Substitutions in a minibinder against a carrier domain-containing protein

The target was a carrier domain-containing protein, or possibly one domain of it, with this sequence: MSNFISNLLSTLSFSEKKQAAVELNEDSIKHWLVQKMGALLKIDPSQVDTARSFESYGLDSLVAVKVAGDLEKFMEQRLSPALLFEYSSIDDLSKYLANELTTSEV

Its site combined the helical residues E55, S61, L62, V65, K66, K73, F85 and E86 with the loop residues R78, S80, P81, A82, Y87 and S88.

The starting binder was a 75-residue minibinder with two helices: SIADRNFSVAQLRRLRRLTSEAIREIKRHIRRLVAAGKEDDEHGNELGMPVATQRRVLADLQADLANLERRLAAA

Predicted starting complex, target first:
Amino acid sequence: MSNFISNLLSTLSFSEKKQAAVELNEDSIKHWLVQKMGALLKIDPSQVDTARSFESYGLDSLVAVKVAGDLEKFMEQRLSPALLFEYSSIDDLSKYLANELTTSEV
Amino acid sequence: SIADRNFSVAQLRRLRRLTSEAIREIKRHIRRLVAAGKEDDEHGNELGMPVATQRRVLADLQADLANLERRLAAA
Repeated sequence: MSNFISNLLSTLSFSEKKQAAVELNEDSIKHWLVQKMGALLKIDPSQVDTARSFESYGLDSLVAVKVAGDLEKFMEQRLSPALLFEYSSIDDLSKYLANELTTSEV
Repeated sequence: SIADRNFSVAQLRRLRRLTSEAIREIKRHIRRLVAAGKEDDEHGNELGMPVATQRRVLADLQADLANLERRLAAA
């Protein structure tokens, strides 16, 4: 028991490292959005059309706030829900966000 | 961000409508959680975020709306 905290932290660190080790780029952001949309729509992620607008999928402004909040946690960056209004498909949004990551890093 | 793109008047009006709707809904959500004493609740609310985070999101949306209104007034 004396090493319980250490073992717990190692387990959490491995799990979080595995999640945090996902490289943030256009493809990983797109993948996340595809998984998220599949969950929201209750369909297989393979059925998600990444070029189709969020609005045409029936996502309202409150759902956009939720998705932006979840995406903010994934990317560890402050994100406005208005981005989902402006970049209205998974393809558009993932391209924009990937470009912002490279611009911010420079 | 919305501030960085050149939009048509029709697009700006659409963005203003959607942004205004989001503001109204998140304000209502915050008021409901505060009235229920659930300010720190993260997983038990529809947005999956505590009120403090919802207030930060609200402020971002309000800034975006102000930008959209300035751009529409100049159009």

Each step was built on, and compared with, the current lead, the best design up to that point. All structures and binding effects were computed, and would need confirming by experiment.

The first step made L61→P in binder helix 2, where the leucine rested against target P81. The variant was predicted to fall far short of the starting design. It had no reliable bound pose, probably because proline both distorts a helix and removes the leucine's reach.

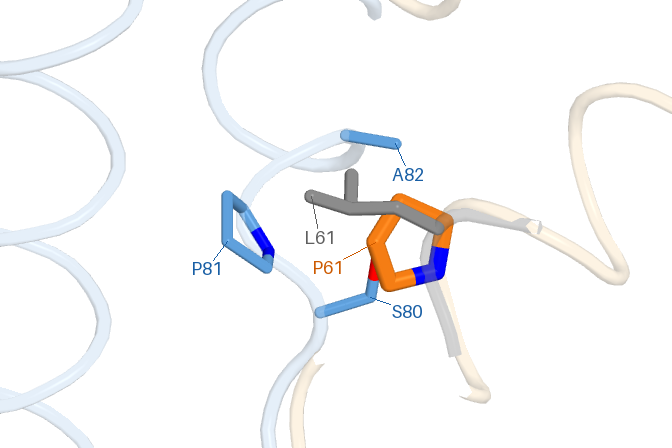
L61→P overlaid on the earlier pose near target S80, P81 and A82, with the old side chain gray, the new one orange and target residues blue. These views use one predicted model apiece and draw its polar contacts as dashes; the text counts only contacts that most of the models share.

Step 2 combined I2→K, E25→W and E46→M. Binder I2 lay against target A82 and E86, E25 grazed target S61 and L62, and E46 grazed target L62 and K66. When these were substituted, predicted binding went down sharply. No credible complex emerged, and no single substitution could be blamed.

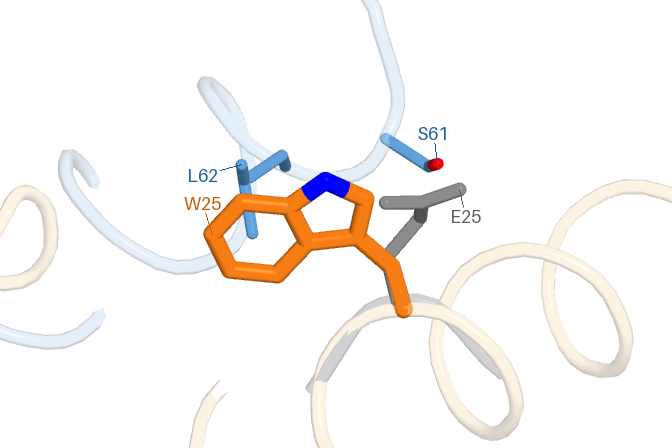
E25→W overlaid on the earlier pose, near target S61 and L62.

Step 3 paired R5→V with E21→P. Binder R5 met target E86 through a salt bridge and a hydrogen bond to its backbone, and touched target Y87; binder E21 brushed target S61. Modelled affinity decreased greatly, and the pose became uncertain. Losing the arginine or placing proline in helix 1 could each have been responsible.

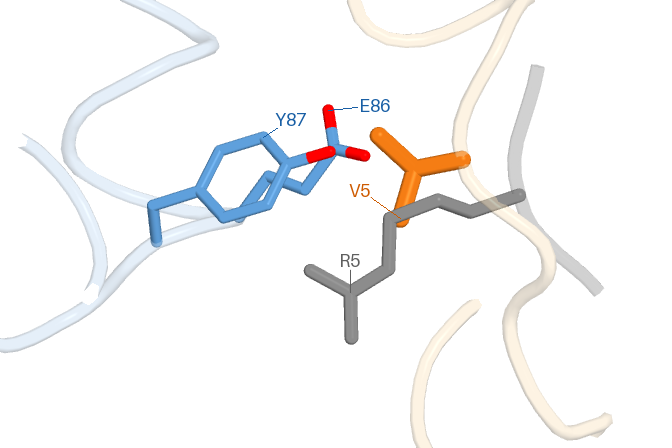
R5→V overlaid on the earlier pose, near target E86 and Y87.

Step 4 made T19→I in helix 1, where the threonine only just reached target A82 and F85. This binder was predicted to outbind the starting design and became the current lead. The isoleucine settled against both residues, and binder L18 gained a backbone hydrogen bond to target S61. A larger, nonpolar side chain probably suited this hydrophobic patch better than a hydroxyl did.

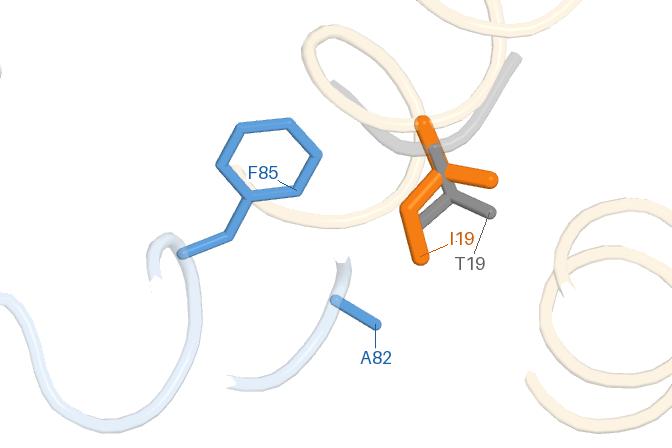
T19→I beside target A82 and F85.

Step 5 combined L18→V and L61→T, at leucines that contacted target S61 and F85, and target P81, respectively. With both changed, computed binding went down. V18 still touched target F85 but lost the hydrogen bond, and T61 only skimmed target S80 and P81. Although binder H29 gained contact with target L62, the shorter side chains probably filled the interface less well.

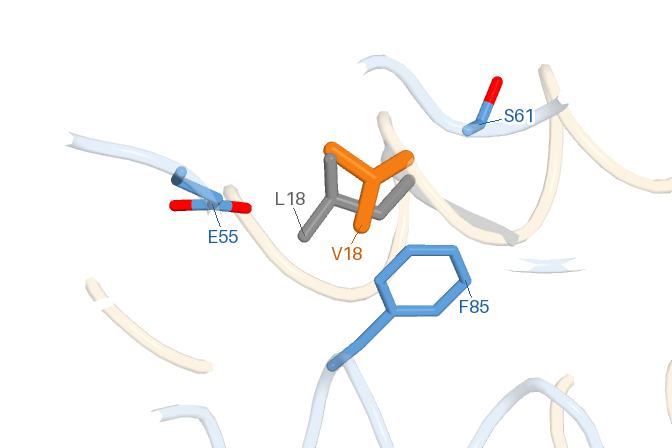
L18→V with target E55, S61 and F85.

Step 6 made L15→Y, at another helix 1 leucine lying on target F85. Predicted affinity decreased relative to the current lead. The tyrosine touched both F85 and E86 of the target, so the contacts did not explain the decline.

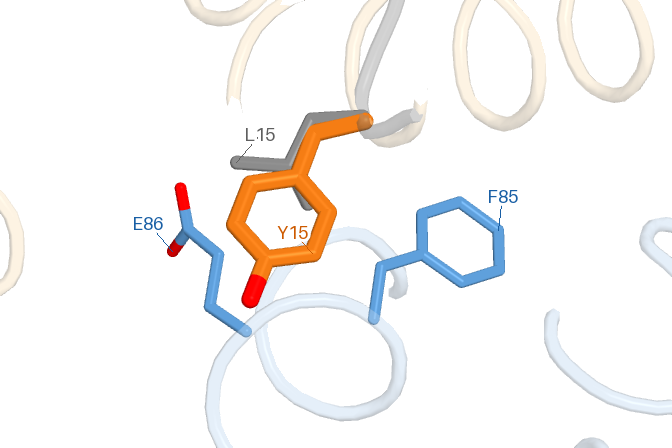
L15→Y beside target F85 and E86.

In step 7, I26→Y replaced a helix 1 residue that leaned on target V65. The variant was predicted to underperform the current lead by a wide margin. It could not be placed reliably, suggesting that the ring was too bulky here.

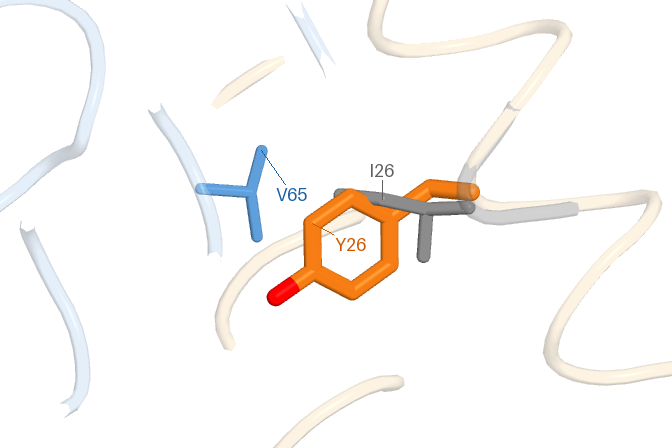
I26→Y overlaid on the earlier pose, near target V65.

Step 8 made E21→I in helix 1, where the glutamate was hydrogen-bonded to target S61. With this substitution, predicted binding stayed about level, and the current lead was kept. The isoleucine rested against the same serine, perhaps offsetting the lost bond with packing.

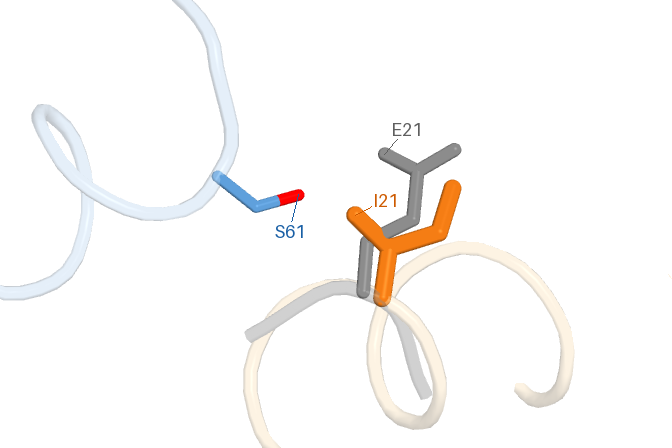
E21→I beside target S61.

Step 9 introduced L61→Y at the leucine facing target P81. Computed affinity decreased steeply, and no dependable pose was found. The space beside the target's proline may have accommodated leucine but not a larger, rigid ring.

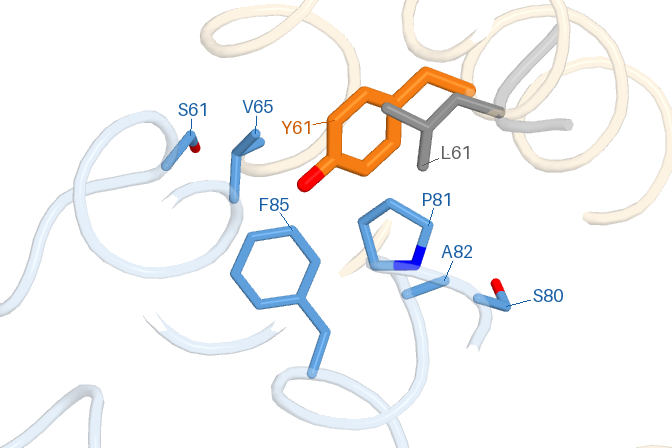
L61→Y with target S61, V65, S80, P81, A82 and F85.

Step 10 made E25→R in helix 1, where the glutamate lay against target L62. This binder roughly matched the current lead in predicted binding and was not adopted. The arginine kept that contact and formed a salt bridge with target D60, while binder L18 lost its hydrogen bond to target S61. The gain and loss may have cancelled.

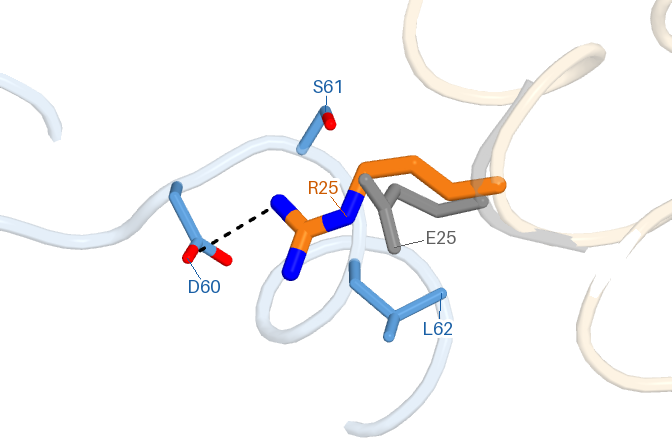
E25→R with target D60, S61 and L62.

Step 11 paired F7→Y, at a loop residue touching target E86, with Q54→L, at a helix 2 residue without lasting target contact. When both were made, modelled binding dropped heavily. The pose was unresolved, leaving no contacts to explain the result.

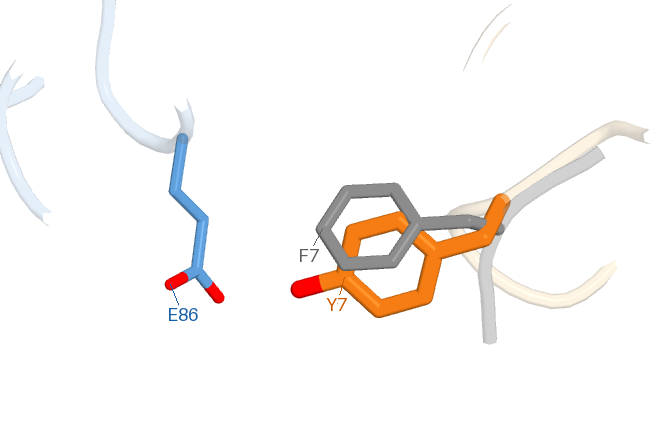
F7→Y overlaid on the earlier pose, near target E86.

Step 12 made E42→Y in the loop between the helices, where the glutamate formed a salt bridge with target K73. Predicted affinity decreased. The tyrosine found no stable partner on the target, so the lost charge pair was the likely cause.

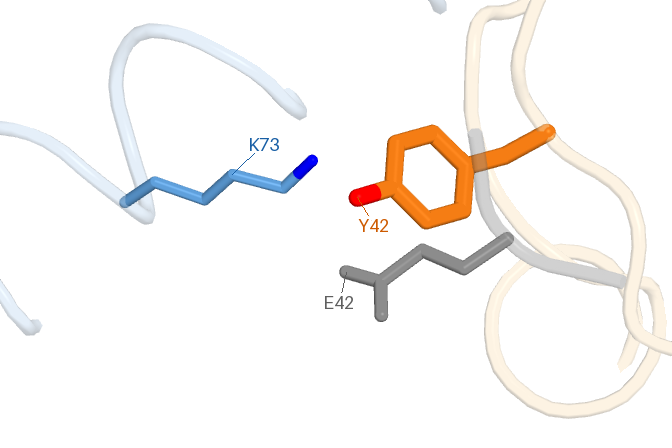
E42→Y near target K73.

Step 13 combined S1→Q, R14→F and L61→V. Binder S1 brushed target E86 and Y96, R14 bridged to target E55 and hydrogen-bonded to the backbone of target F85, and L61 touched target P81. The variant was predicted to trail the current lead badly and had no trustworthy pose. Phenylalanine cannot supply the arginine's polar bonds, but its effect was not isolated.

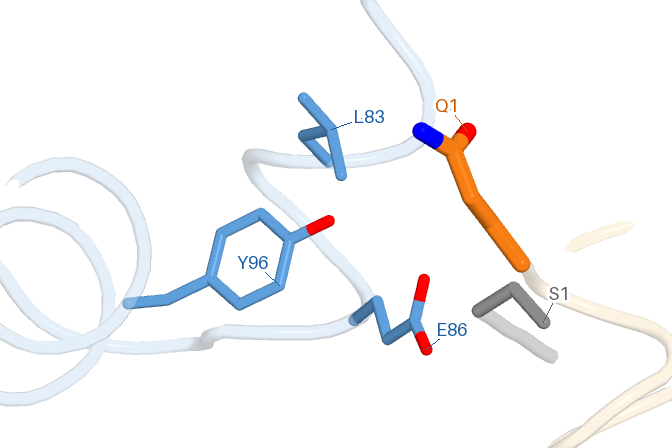
S1→Q with target L83, E86 and Y96.

Step 14 made E25→F at the glutamate resting on target L62. With phenylalanine there, computed binding went down. The ring touched the same leucine, so the contacts gave no clear reason; it may have adapted less readily than flexible glutamate or arginine.

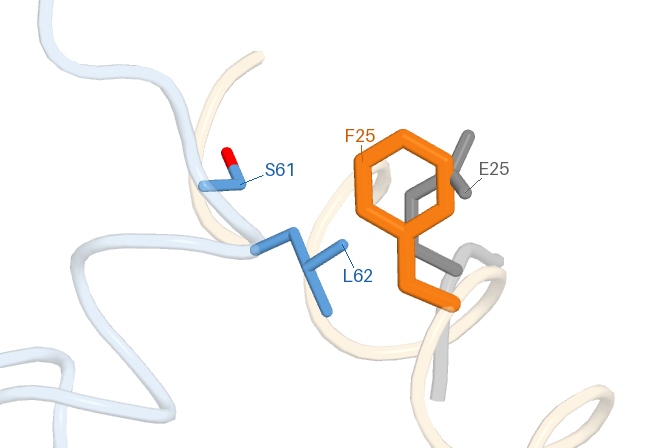
E25→F beside target S61 and L62.

Step 15 paired D60→E and A63→V in helix 2. Binder D60 formed a salt bridge with target R78, whereas A63 had no persistent target contact. Predicted affinity increased, and the variant became the current lead. E60 lay against target P81 in place of the salt bridge, and V63 stayed off the target. Binder I2, A22 and L61 gained contacts with target E86, S61 and A82, respectively, while binder F7 and D64 lost theirs with target E86 and S80. Glutamate's extra reach was a plausible cause, though it was not tested alone.

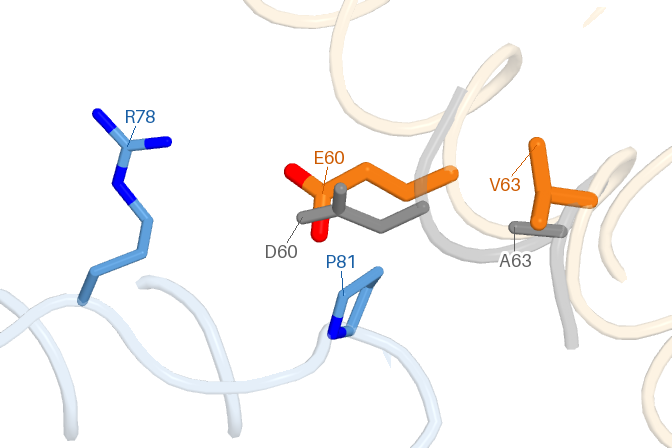
D60→E and A63→V with target R78 and P81.

Step 16 combined L15→N, at the leucine on target F85, with L47→D, at a loop leucine against target L62 and K66. This binder was predicted to perform far below the current lead, and no convincing complex formed. Both substitutions put short polar groups at nonpolar contacts, where burying them was probably costly.

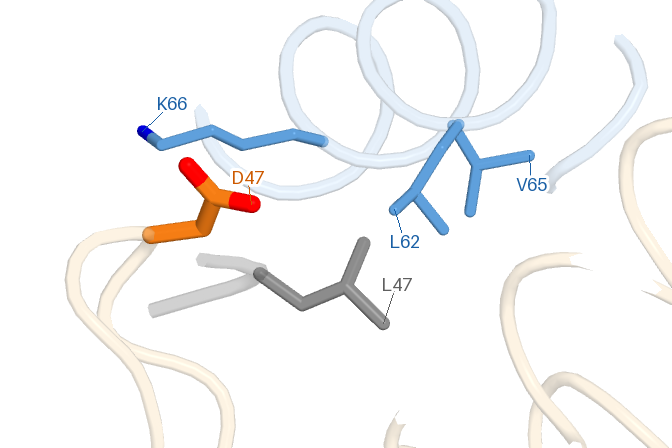
L47→D overlaid on the earlier pose, near target L62, V65 and K66.

Step 17 made E25→G, V34→I and the reversion V63→A. Of the old residues, only E25 consistently touched the target, at L62. With these substitutions, predicted binding went up, and all were carried into the current lead. G25 only grazed target L62, and I34 and A63 made no lasting target contact. Binder I26 now met target L62, and a hydrogen bond from binder E21 to target S61 replaced the backbone bond involving A22. Removing the side chain at position 25 may have let its neighbours settle closer, although the credit could not be assigned.

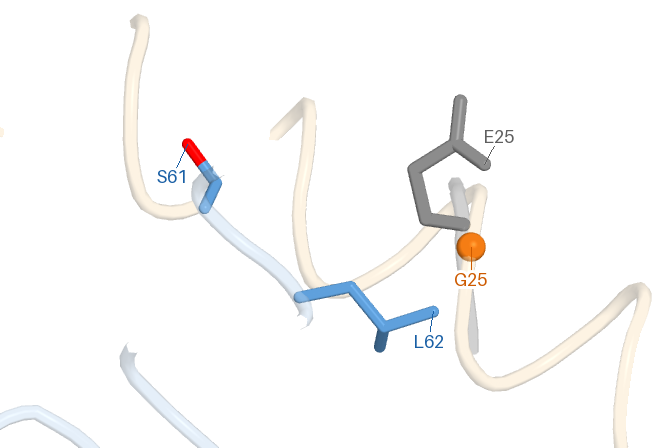
E25→G beside target S61 and L62.

Step 18 made R5→L at the loop arginine that bonded to target E86 and touched target Y87. Modelled affinity decreased greatly against the current lead. The leucine held no stable target contact, and binder S1 and E60 lost their contacts with target E86 and P81. Binder I26 shifted from target L62 to V65, while binder F7 and L47 picked up target E86 and V65. The arginine's charge and hydrogen bonding probably anchored the N-terminal loop.

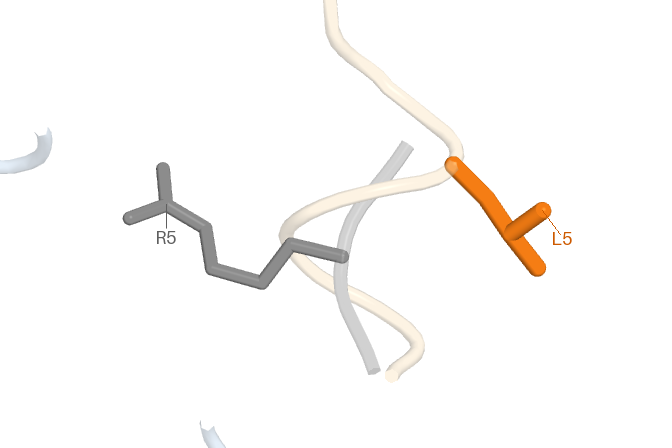
R5→L with the old binder overlaid on the new pose and no target residue close enough to be drawn.

The best design was that of step 17, which carried T19→I, E25→G, V34→I and D60→E. It was predicted to bind far better than the start, with a confidently modelled interface. Its sequence was: SIADRNFSVAQLRRLRRLISEAIRGIKRHIRRLIAAGKEDDEHGNELGMPVATQRRVLAELQADLANLERRLAAA

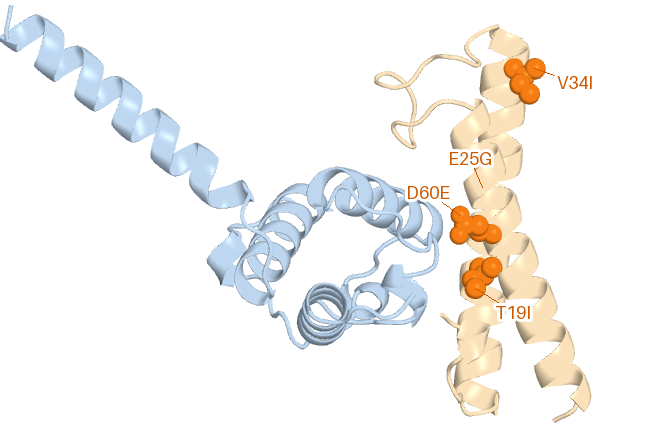
The final complex, with the target pale blue, the binder pale orange and side chains that differ from the start as orange spheres.

Overall, the predictions favored an aliphatic core, with binder L15, L18, I19 and A22 around target F85, binder V57 and L61 on target P81, and binder I26 and L47 on target L62. Around it they favored complementary charges, most clearly binder R5 against target E86. The best design also paired binder R14 and R17 with target E55, and binder E60 with target R78. Glutamate was preferred to tyrosine at binder position 42, although its salt bridge was absent from the final model. Position 21 accepted glutamate or isoleucine, and position 25 accepted glutamate, arginine or, alongside other substitutions, glycine.

The predictions disfavored removing binder R5 and placing aromatic rings at positions 15, 25, 26 or 61. They also argued against proline in the helices and, on the weaker evidence of combined substitutions, against shorter or polar replacements for the interface leucines.